# Fitting a minibinder to a Bacteroidota phosphohexomutase domain

The surface this binder covers is a helix and the loops beside it, on an alpha-D-phosphohexomutase alpha/beta/alpha domain-containing protein from Bacteroidota. The helix offers greasy side chains along its length and polar ones at its end, while a nearby loop displays an aromatic ring followed by glycines.

Target sequence: MNKIKFGTDGWRAIIGDDYTVENVARVTVAVAKFLHERYENPSVVIGHDCRFAGKLFADTAAKVFALNNIKVMLAHSFVTTPMVSLAVVQRNASLGVVITASHNPPSYNGYKLKGEFGGPLLPNDVEIVENLIPDKCDLDFKSVKIEDFIFKNILK

Starting binder: GRFADLFERAGATAHRDDDGQPVIDFENFEEVAELLESLDSYEEYKEFVDELRDYADERVLSQ

The binder has 63 residues, so every residue numbered higher belongs to the target. At the start, its second strand runs past the target's Gln90, its second helix covers Pro82, Met83 and Leu86, and its third helix reaches from Val89 to the Phe117 loop.

All structures and binding outcomes here come from a prediction model, not from measurement. Each design mutates the best binder so far, which we call the template.

## 1. Tyr42→Glu and Val49→Lys

Judged against the starting template, Tyr42→Glu with Val49→Lys improves predicted binding. Both sit in the third helix. Glu42 keeps the tyrosine's contact with Phe117 and also reaches Leu122. Lys49 rests against Val89, as the valine did, and adds a hydrogen bond to the backbone of Glu116. Lysine plausibly suits this spot because it combines a greasy stem with a polar tip, though the credit belongs to the pair. This becomes the template.

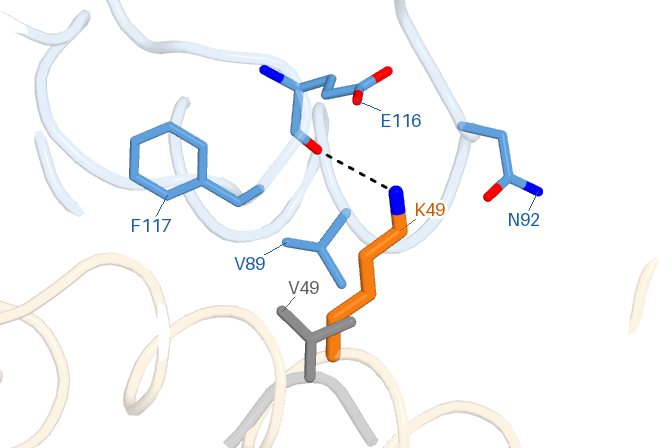
Val49→Lys beside Val89, Asn92, Glu116 and Phe117, with the old side chain in gray, the new one in orange and target residues in blue. Throughout, dashed lines are the polar contacts of just the one model drawn; the text counts only contacts that most of the models share.

## 2. Ile24→Leu and Phe26→Leu

Ile24→Leu with Phe26→Leu, both in the second strand, comes out neutral for predicted affinity. Position 24 hydrogen-bonds to Gln90 through its backbone, which leucine does equally well. Leu26 only grazes Leu86, where the ring made firm contact. New contacts elsewhere, Asp19 with Lys71 and Leu52 with Val89, may compensate. The template stays.

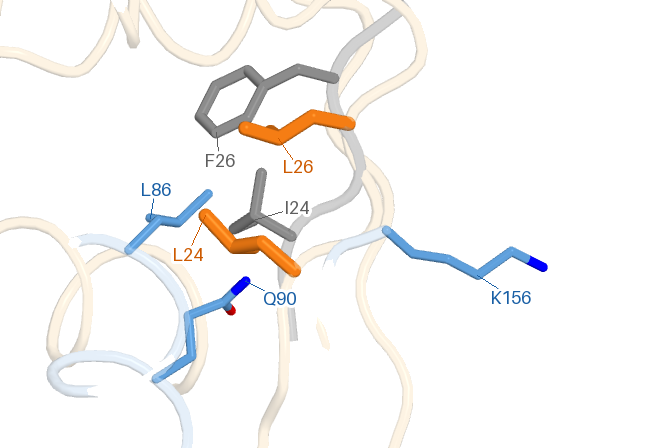
Ile24→Leu and Phe26→Leu near the target's Leu86, Gln90 and Lys156.

## 3. Glu42→Asp and Lys49→Glu

After Glu42→Asp and Lys49→Glu, the binder is predicted to hold on far more loosely than the template. The model finds no reliable placement, so there are no new contacts to read. Glutamate cannot donate the hydrogen bond that Lys49 gives to the Glu116 backbone, and the shorter Asp42 may fall short of Phe117 and Leu122.

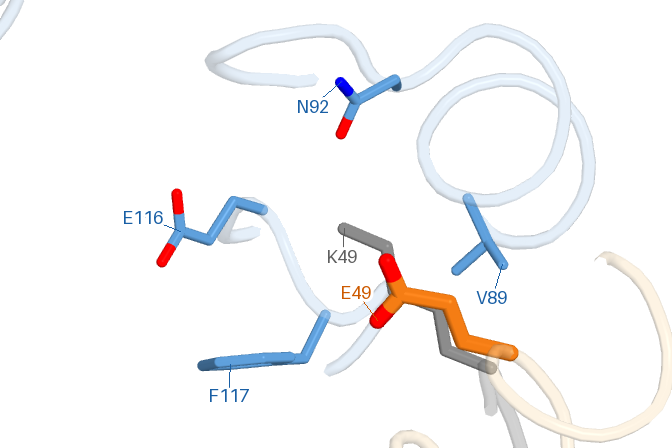
Lys49→Glu with the target's Val89, Asn92, Glu116 and Phe117.

## 4. Glu42→Arg and Lys49→Val

With Glu42→Arg and Lys49→Val, the modelled complex seems more loosely bound. Arg42 touches Phe117 but not Leu122. Val49 keeps the Val89 contact and gives up the hydrogen bond to Glu116. Both contacts that these positions gained in design 1 disappear, which suggests that at least one of them matters.

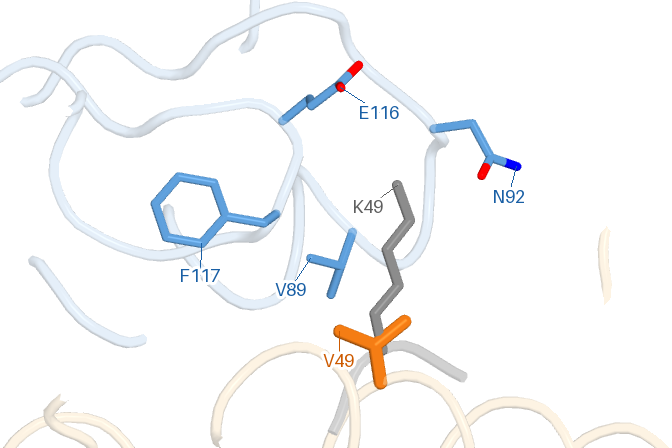
Lys49→Val next to the target's Val89, Asn92, Glu116 and Phe117.

## 5. Val23→Tyr and Ile24→His

The Val23→Tyr, Ile24→His variant is predicted to perform far worse than the template. Locally, the second strand looks fine: Tyr23 lies against Arg91, which valine only brushed, and His24 adds a backbone-to-backbone hydrogen bond with Gln90. But Asp17 loses its salt bridge to Arg91, and Phe29 leaves Pro82. The bulkier strand may gain its contacts by shifting the rest of the binder.

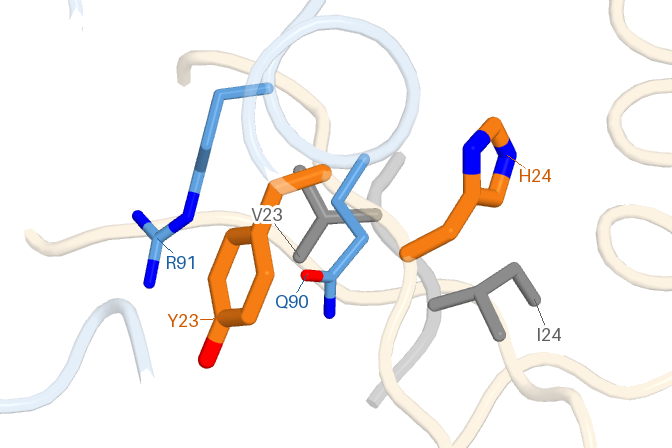
Val23→Tyr and Ile24→His beside Gln90 and Arg91, with the old binder laid onto the new pose.

## 6. Phe29→Ala and Leu52→Pro

Next come Phe29→Ala and Leu52→Pro, giving a far looser predicted binder whose position is uncertain. Alanine removes the second-helix ring that covered Pro82, Met83 and Leu86. Proline replaces a leucine that touched Gln90 and, lacking a backbone NH, may disrupt the third helix. Either could contribute.

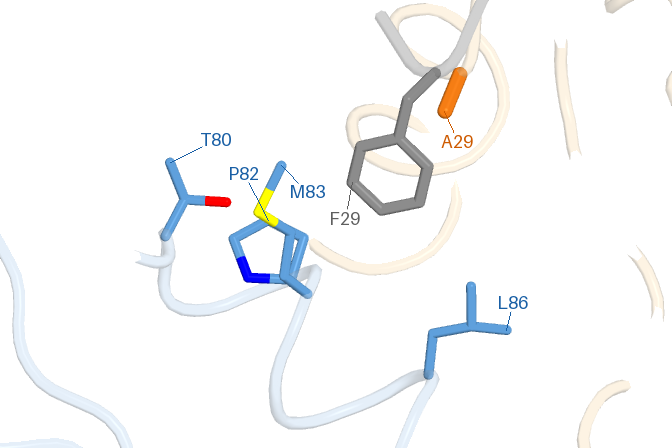
Phe29→Ala near Pro82, Met83 and Leu86, with the variant laid onto the template's pose.

## 7. Glu42→Trp and Tyr45→Thr

Compared with the template, Glu42→Trp with Tyr45→Thr sharply diminishes predicted binding, and no dependable pose emerges. In the template, Tyr45 stretches from the third helix along Phe117, Gly118, Gly119 and Pro120. Threonine is probably too short to cover that loop, while tryptophan may crowd the space by Phe117 and Leu122.

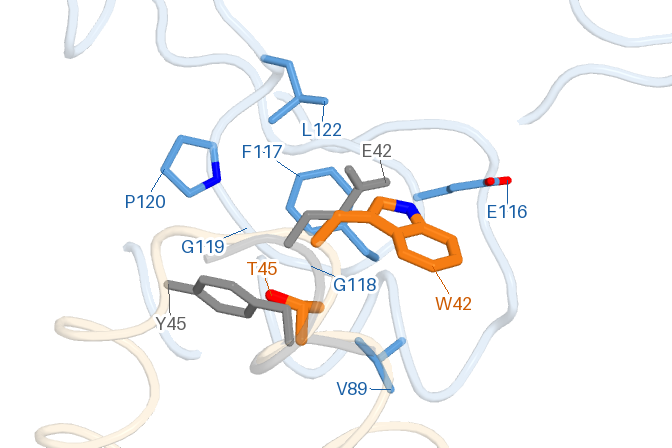
Glu42→Trp and Tyr45→Thr by the loop from Glu116 to Leu122, with the variant laid onto the template's pose.

## 8. Asp19→Asn and Glu42→Met

Asp19→Asn with Glu42→Met registers as strongly affinity-reducing in the prediction, and the binder has no settled position. Asp19, in a loop, has no steady target contact in this template, and methionine looks like a reasonable neighbor for Phe117 and Leu122. Each mutation removes a negative charge, but the contacts do not explain so large a drop.

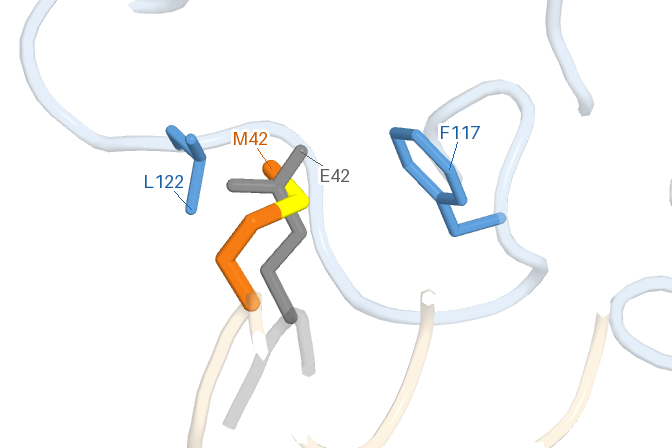
Glu42→Met beside the target's Phe117 and Leu122.

## 9. Glu42→Pro and Tyr45→Val

Once Glu42→Pro and Tyr45→Val are in place, the predicted grip is much weaker than the template's, with no trustworthy pose. Both residues facing the Phe117 loop become short, and valine, like threonine, is branched close to the backbone and less suited to a helix. Lost reach is a likely cause, though position 42 again changes alongside 45.

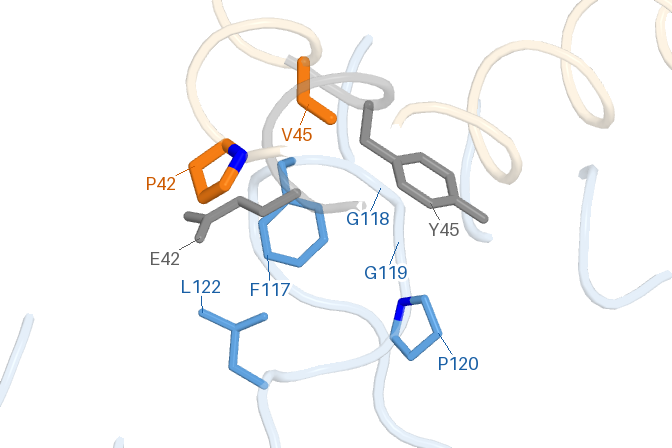
Glu42→Pro and Tyr45→Val with the target's Phe117, Gly118, Gly119, Pro120 and Leu122.

## 10. Tyr45→Lys and Arg53→Leu

With Tyr45→Lys and Arg53→Leu, the computed complex seems more tightly bound. Lys45 covers less of the loop than tyrosine but is long enough to lie along Phe117 and Gly119. Further down the third helix, Leu53 rests against Asn92, where arginine made a hydrogen bond.

The gain may partly arise elsewhere. Asp17 trades its salt bridge with Arg91 for one with Lys152, and Asp19 now pairs with Lys71 and Lys152. This is the new template.

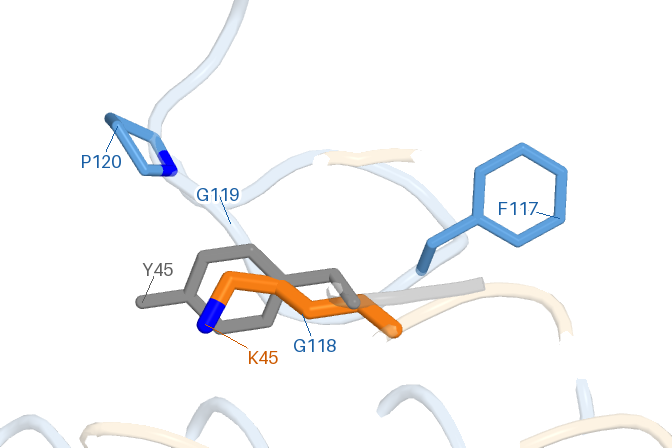
Tyr45→Lys along the target's Phe117, Gly118, Gly119 and Pro120.

## 11. Asp17→Thr and Lys49→Glu

Against the target, the Asp17→Thr, Lys49→Glu variant does far worse than the template in the prediction, and cannot be placed reliably. Threonine removes the first-strand charge that paired with Lys152. Lys49 had been touching Val89, Asn92 and Phe117 while hydrogen-bonding to Asn92 and the Glu116 backbone. Glu49 has now accompanied a steep drop with different partners, suggesting that an acid fits poorly here.

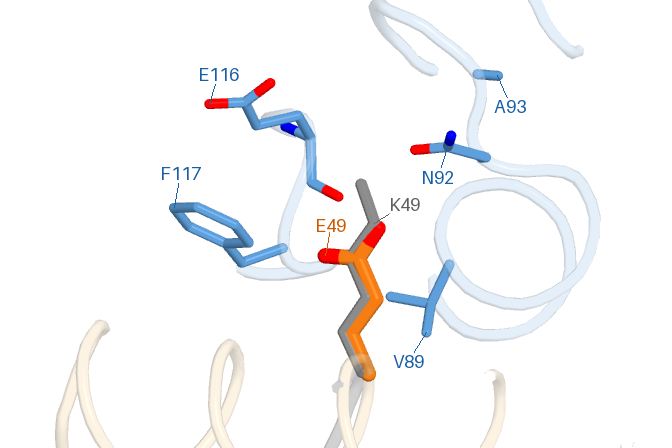
Lys49→Glu near Val89, Asn92, Glu116 and Phe117, with the variant laid onto the template's pose.

## 12. Gln21→Arg and Glu37→Arg

Here the mutations are Gln21→Arg and Glu37→Arg, and the result is a much looser predicted binder with no clear pose. Gln21, in the second strand, hydrogen-bonded to the backbone of Arg91. Glu37, in the second helix, touched Pro82 and formed a salt bridge with Lys114. Both arginines would bring positive charge near positive target residues, so repulsion is a plausible cause.

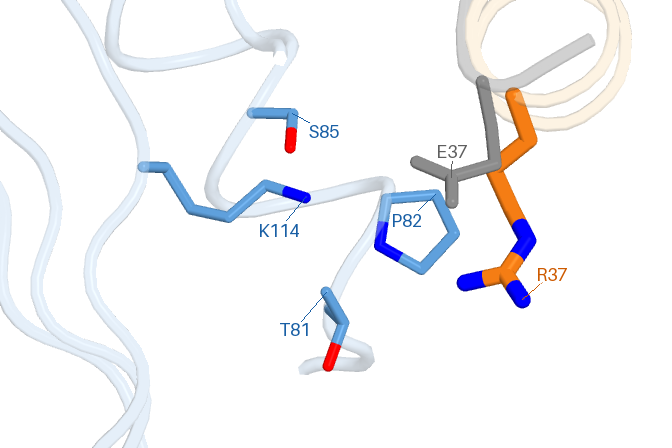
Glu37→Arg near Pro82, Ser85 and Lys114, with the variant laid onto the template's pose.

## 13. Phe26→His and Leu52→Val

Relative to the template, Phe26→His with Leu52→Val greatly weakens predicted binding. The more polar His26 leaves Leu86 to hydrogen-bond with Gln90, while Val52 touches Val89 instead of Gln90. Ile24's backbone hydrogen bond moves from Gln90 to Arg91, and the salt bridges to Lys152 vanish. The strand appears to slip, and its new bonds evidently do not make up the loss.

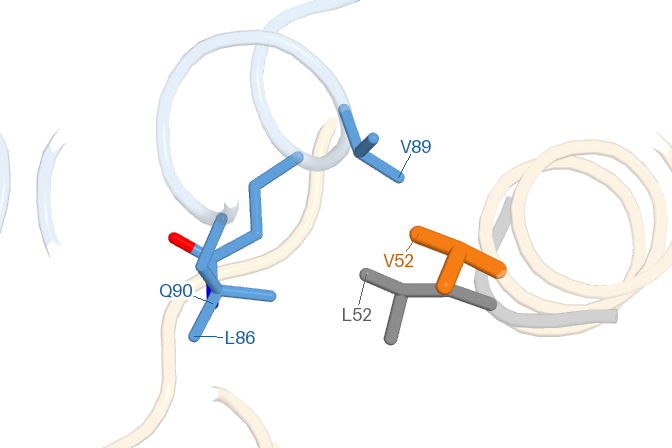
Leu52→Val beside the target's Leu86, Val89 and Gln90.

## 14. Val23→Lys and Phe29→Leu

The predicted verdict on Val23→Lys with Phe29→Leu is a large reduction in affinity. Val23 sat against Gln90 and Arg91, which lysine only skims, perhaps repelled by the arginine. Phe29 spanned Met83, Leu86, Ala87, Gln90 and Leu155, and leucine retains only Leu86. The binder's Phe26 also leaves Leu86, and Glu30 and Ala33 leave Met83. This wider loss of cover on the target helix may explain the drop.

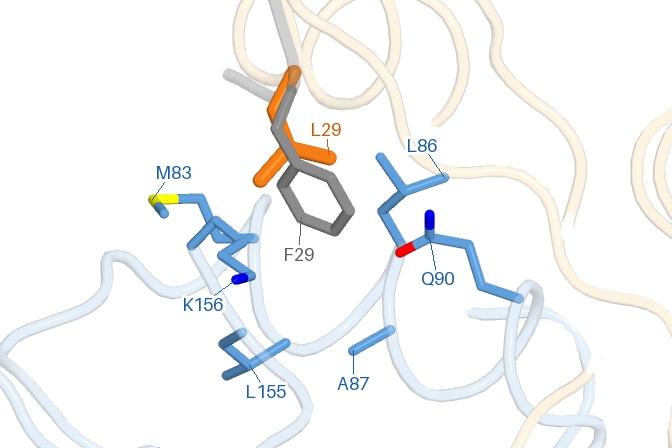
Phe29→Leu among the target's Met83, Leu86, Ala87, Gln90 and Leu155.

## 15. Asp19→Gln and Leu53→Tyr

After Asp19→Gln and Leu53→Tyr, the binder is expected to hold the target far less tightly than the template does. Tyr53 keeps the Asn92 contact and adds hydrogen bonds to the target backbone at Gln90 and Asn92. Neutral Gln19, however, cannot form salt bridges with Lys71 and Lys152, and Asp17 loses Lys152 too. Those losses may outweigh what tyrosine adds.

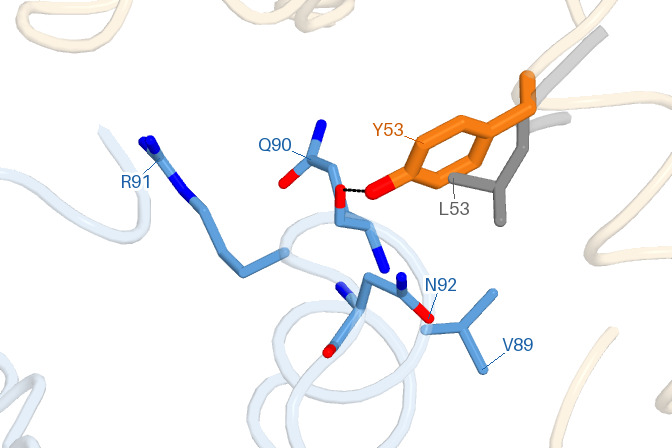
Leu53→Tyr near the target's Val89, Gln90, Arg91 and Asn92.

## 16. Ala33→Val and Leu52→Glu

With Ala33→Val and Leu52→Glu, the predicted complex seems much looser, and its arrangement is unresolved. Ala33 nestles from the second helix against Pro82, Met83 and Leu86, where there may be no room for a branched side chain. Glu52 puts a charge where leucine made a nonpolar contact with Gln90. The design cannot separate these effects.

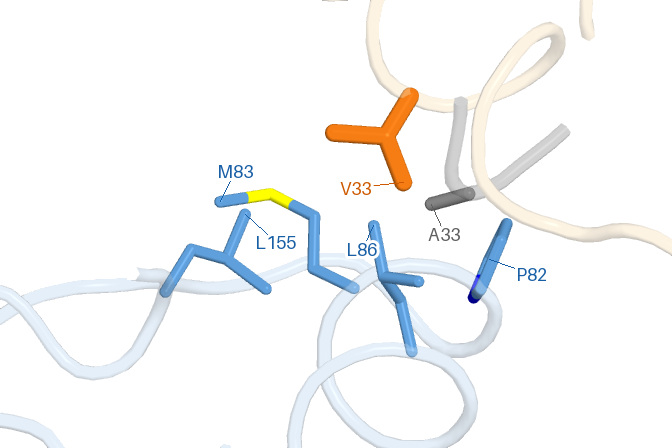
Ala33→Val with the target's Pro82, Met83, Leu86 and Leu155.

## 17. Asp19→Leu and Glu42→Ala

The Asp19→Leu, Glu42→Ala variant is computed to perform worse than the template. Leu19 merely brushes Lys71, the loop's salt bridges are gone, and Asp17 again loses Lys152. Ala42 makes no steady contact where glutamate touched Phe117. As in design 15, the result fits a preference for an acid opposite the target's lysines, although position 42 may share the cost.

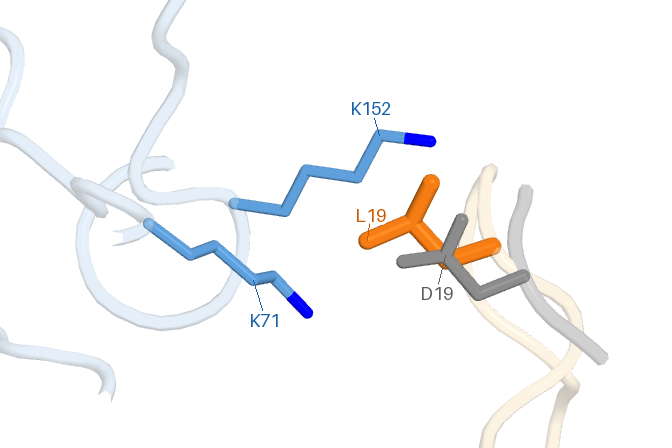
Asp19→Leu facing the target's Lys71 and Lys152.

## 18. Phe29→Pro and Glu37→Val

The pair under evaluation is Phe29→Pro and Glu37→Val, and it yields a tighter predicted binder than the template. Pro29 keeps only Met83 from the ring's broad footprint. Val37 stays on Pro82 but gives up the Lys114 salt bridge. Elsewhere, Phe26 gains Gln90, Lys45 gains Gly118, and Glu42 moves from Phe117 to Leu122.

The local contacts do not explain the improvement. Proline may steady the beginning of the second helix in a way that alanine and leucine cannot, and valine may suit nonpolar Pro82. Both mutations go into the template.

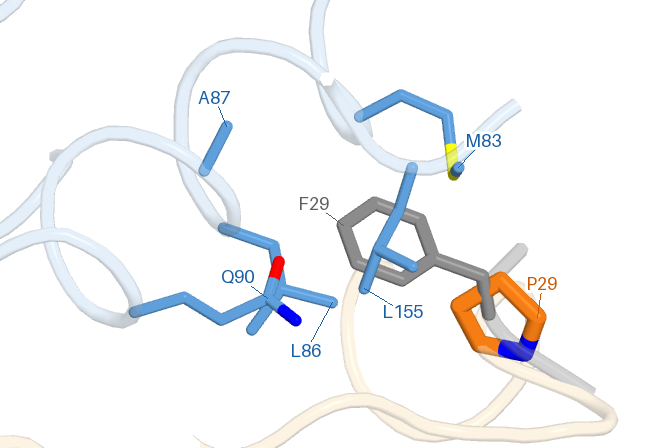
Phe29→Pro beside the target's Met83, Leu86, Ala87, Gln90 and Leu155.

## 19. Asp40→Glu and Lys45→Tyr

Judged against the template, Asp40→Glu with Lys45→Tyr diminishes predicted binding. Position 40, in a loop, has no steady target contact with either acid. Tyr45 keeps Phe117, Gly118 and Gly119 and adds Pro120, so the extent of contact does not explain the decline. Together with design 10, this suggests that lysine suits position 45 better, though neither design changes it alone. The template stays.

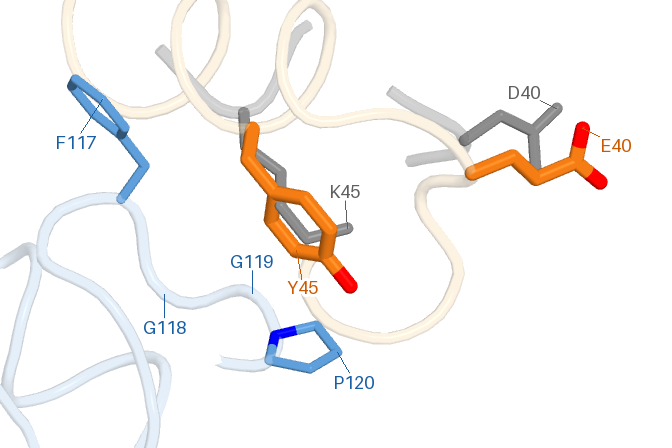
Asp40→Glu and Lys45→Tyr, shown with the target's Phe117, Gly118, Gly119 and Pro120.

## The best design

Design 18 is the best overall, carrying Phe29→Pro, Glu37→Val, Tyr42→Glu, Tyr45→Lys, Val49→Lys and Arg53→Leu. It is predicted to bind far better than the starting binder, and its modelled interface is confident.

Final binder: GRFADLFERAGATAHRDDDGQPVIDFENPEEVAELLVSLDSEEEKKEFKDELLDYADERVLSQ

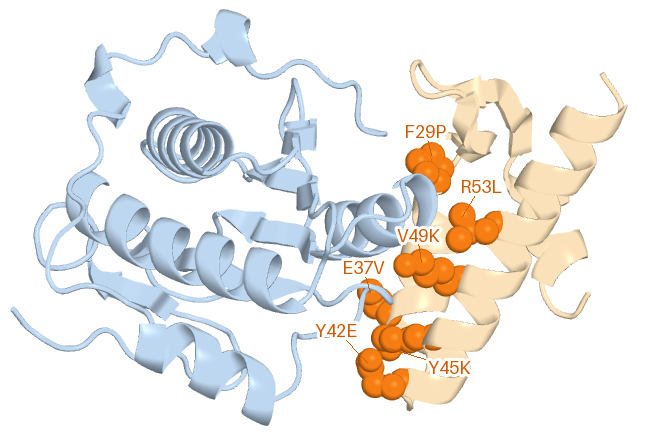
The whole final complex, with the target in pale blue, the binder in pale orange and side chains that differ from the start as orange spheres.

## What this target wants

The predictions favor a nonpolar face over the target helix. Phe26, Val32, Leu36 and Phe48 surround Leu86, Pro29 meets Met83, Val37 meets Pro82, and a small Ala33 fits close against the helix. Leu52 and Leu53 extend that face to Val89 and Asn92.

At the Phe117 loop, they favor long side chains with charged tips: Glu42 beside Leu122, Lys45 along the glycines, and Lys49 lying over Val89 while hydrogen-bonding to Asn92 and the Glu116 backbone. On the strand side, they favor keeping position 24's backbone bond to Gln90, a compact Val23, and acids opposite positive residues, with Asp19 at Lys71 and Asp25 at Arg91.

Since the mutations came in pairs, the warnings are provisional. The predictions disfavor an acid at 49, short branched residues at 45, loss of the charge at 19, replacement of Leu52, extra bulk at 23 or 33, and new positive charges near Arg91 or Lys114. An added hydrogen bond or contact does not reliably improve predicted binding, so check what each mutation does to the rest of the interface.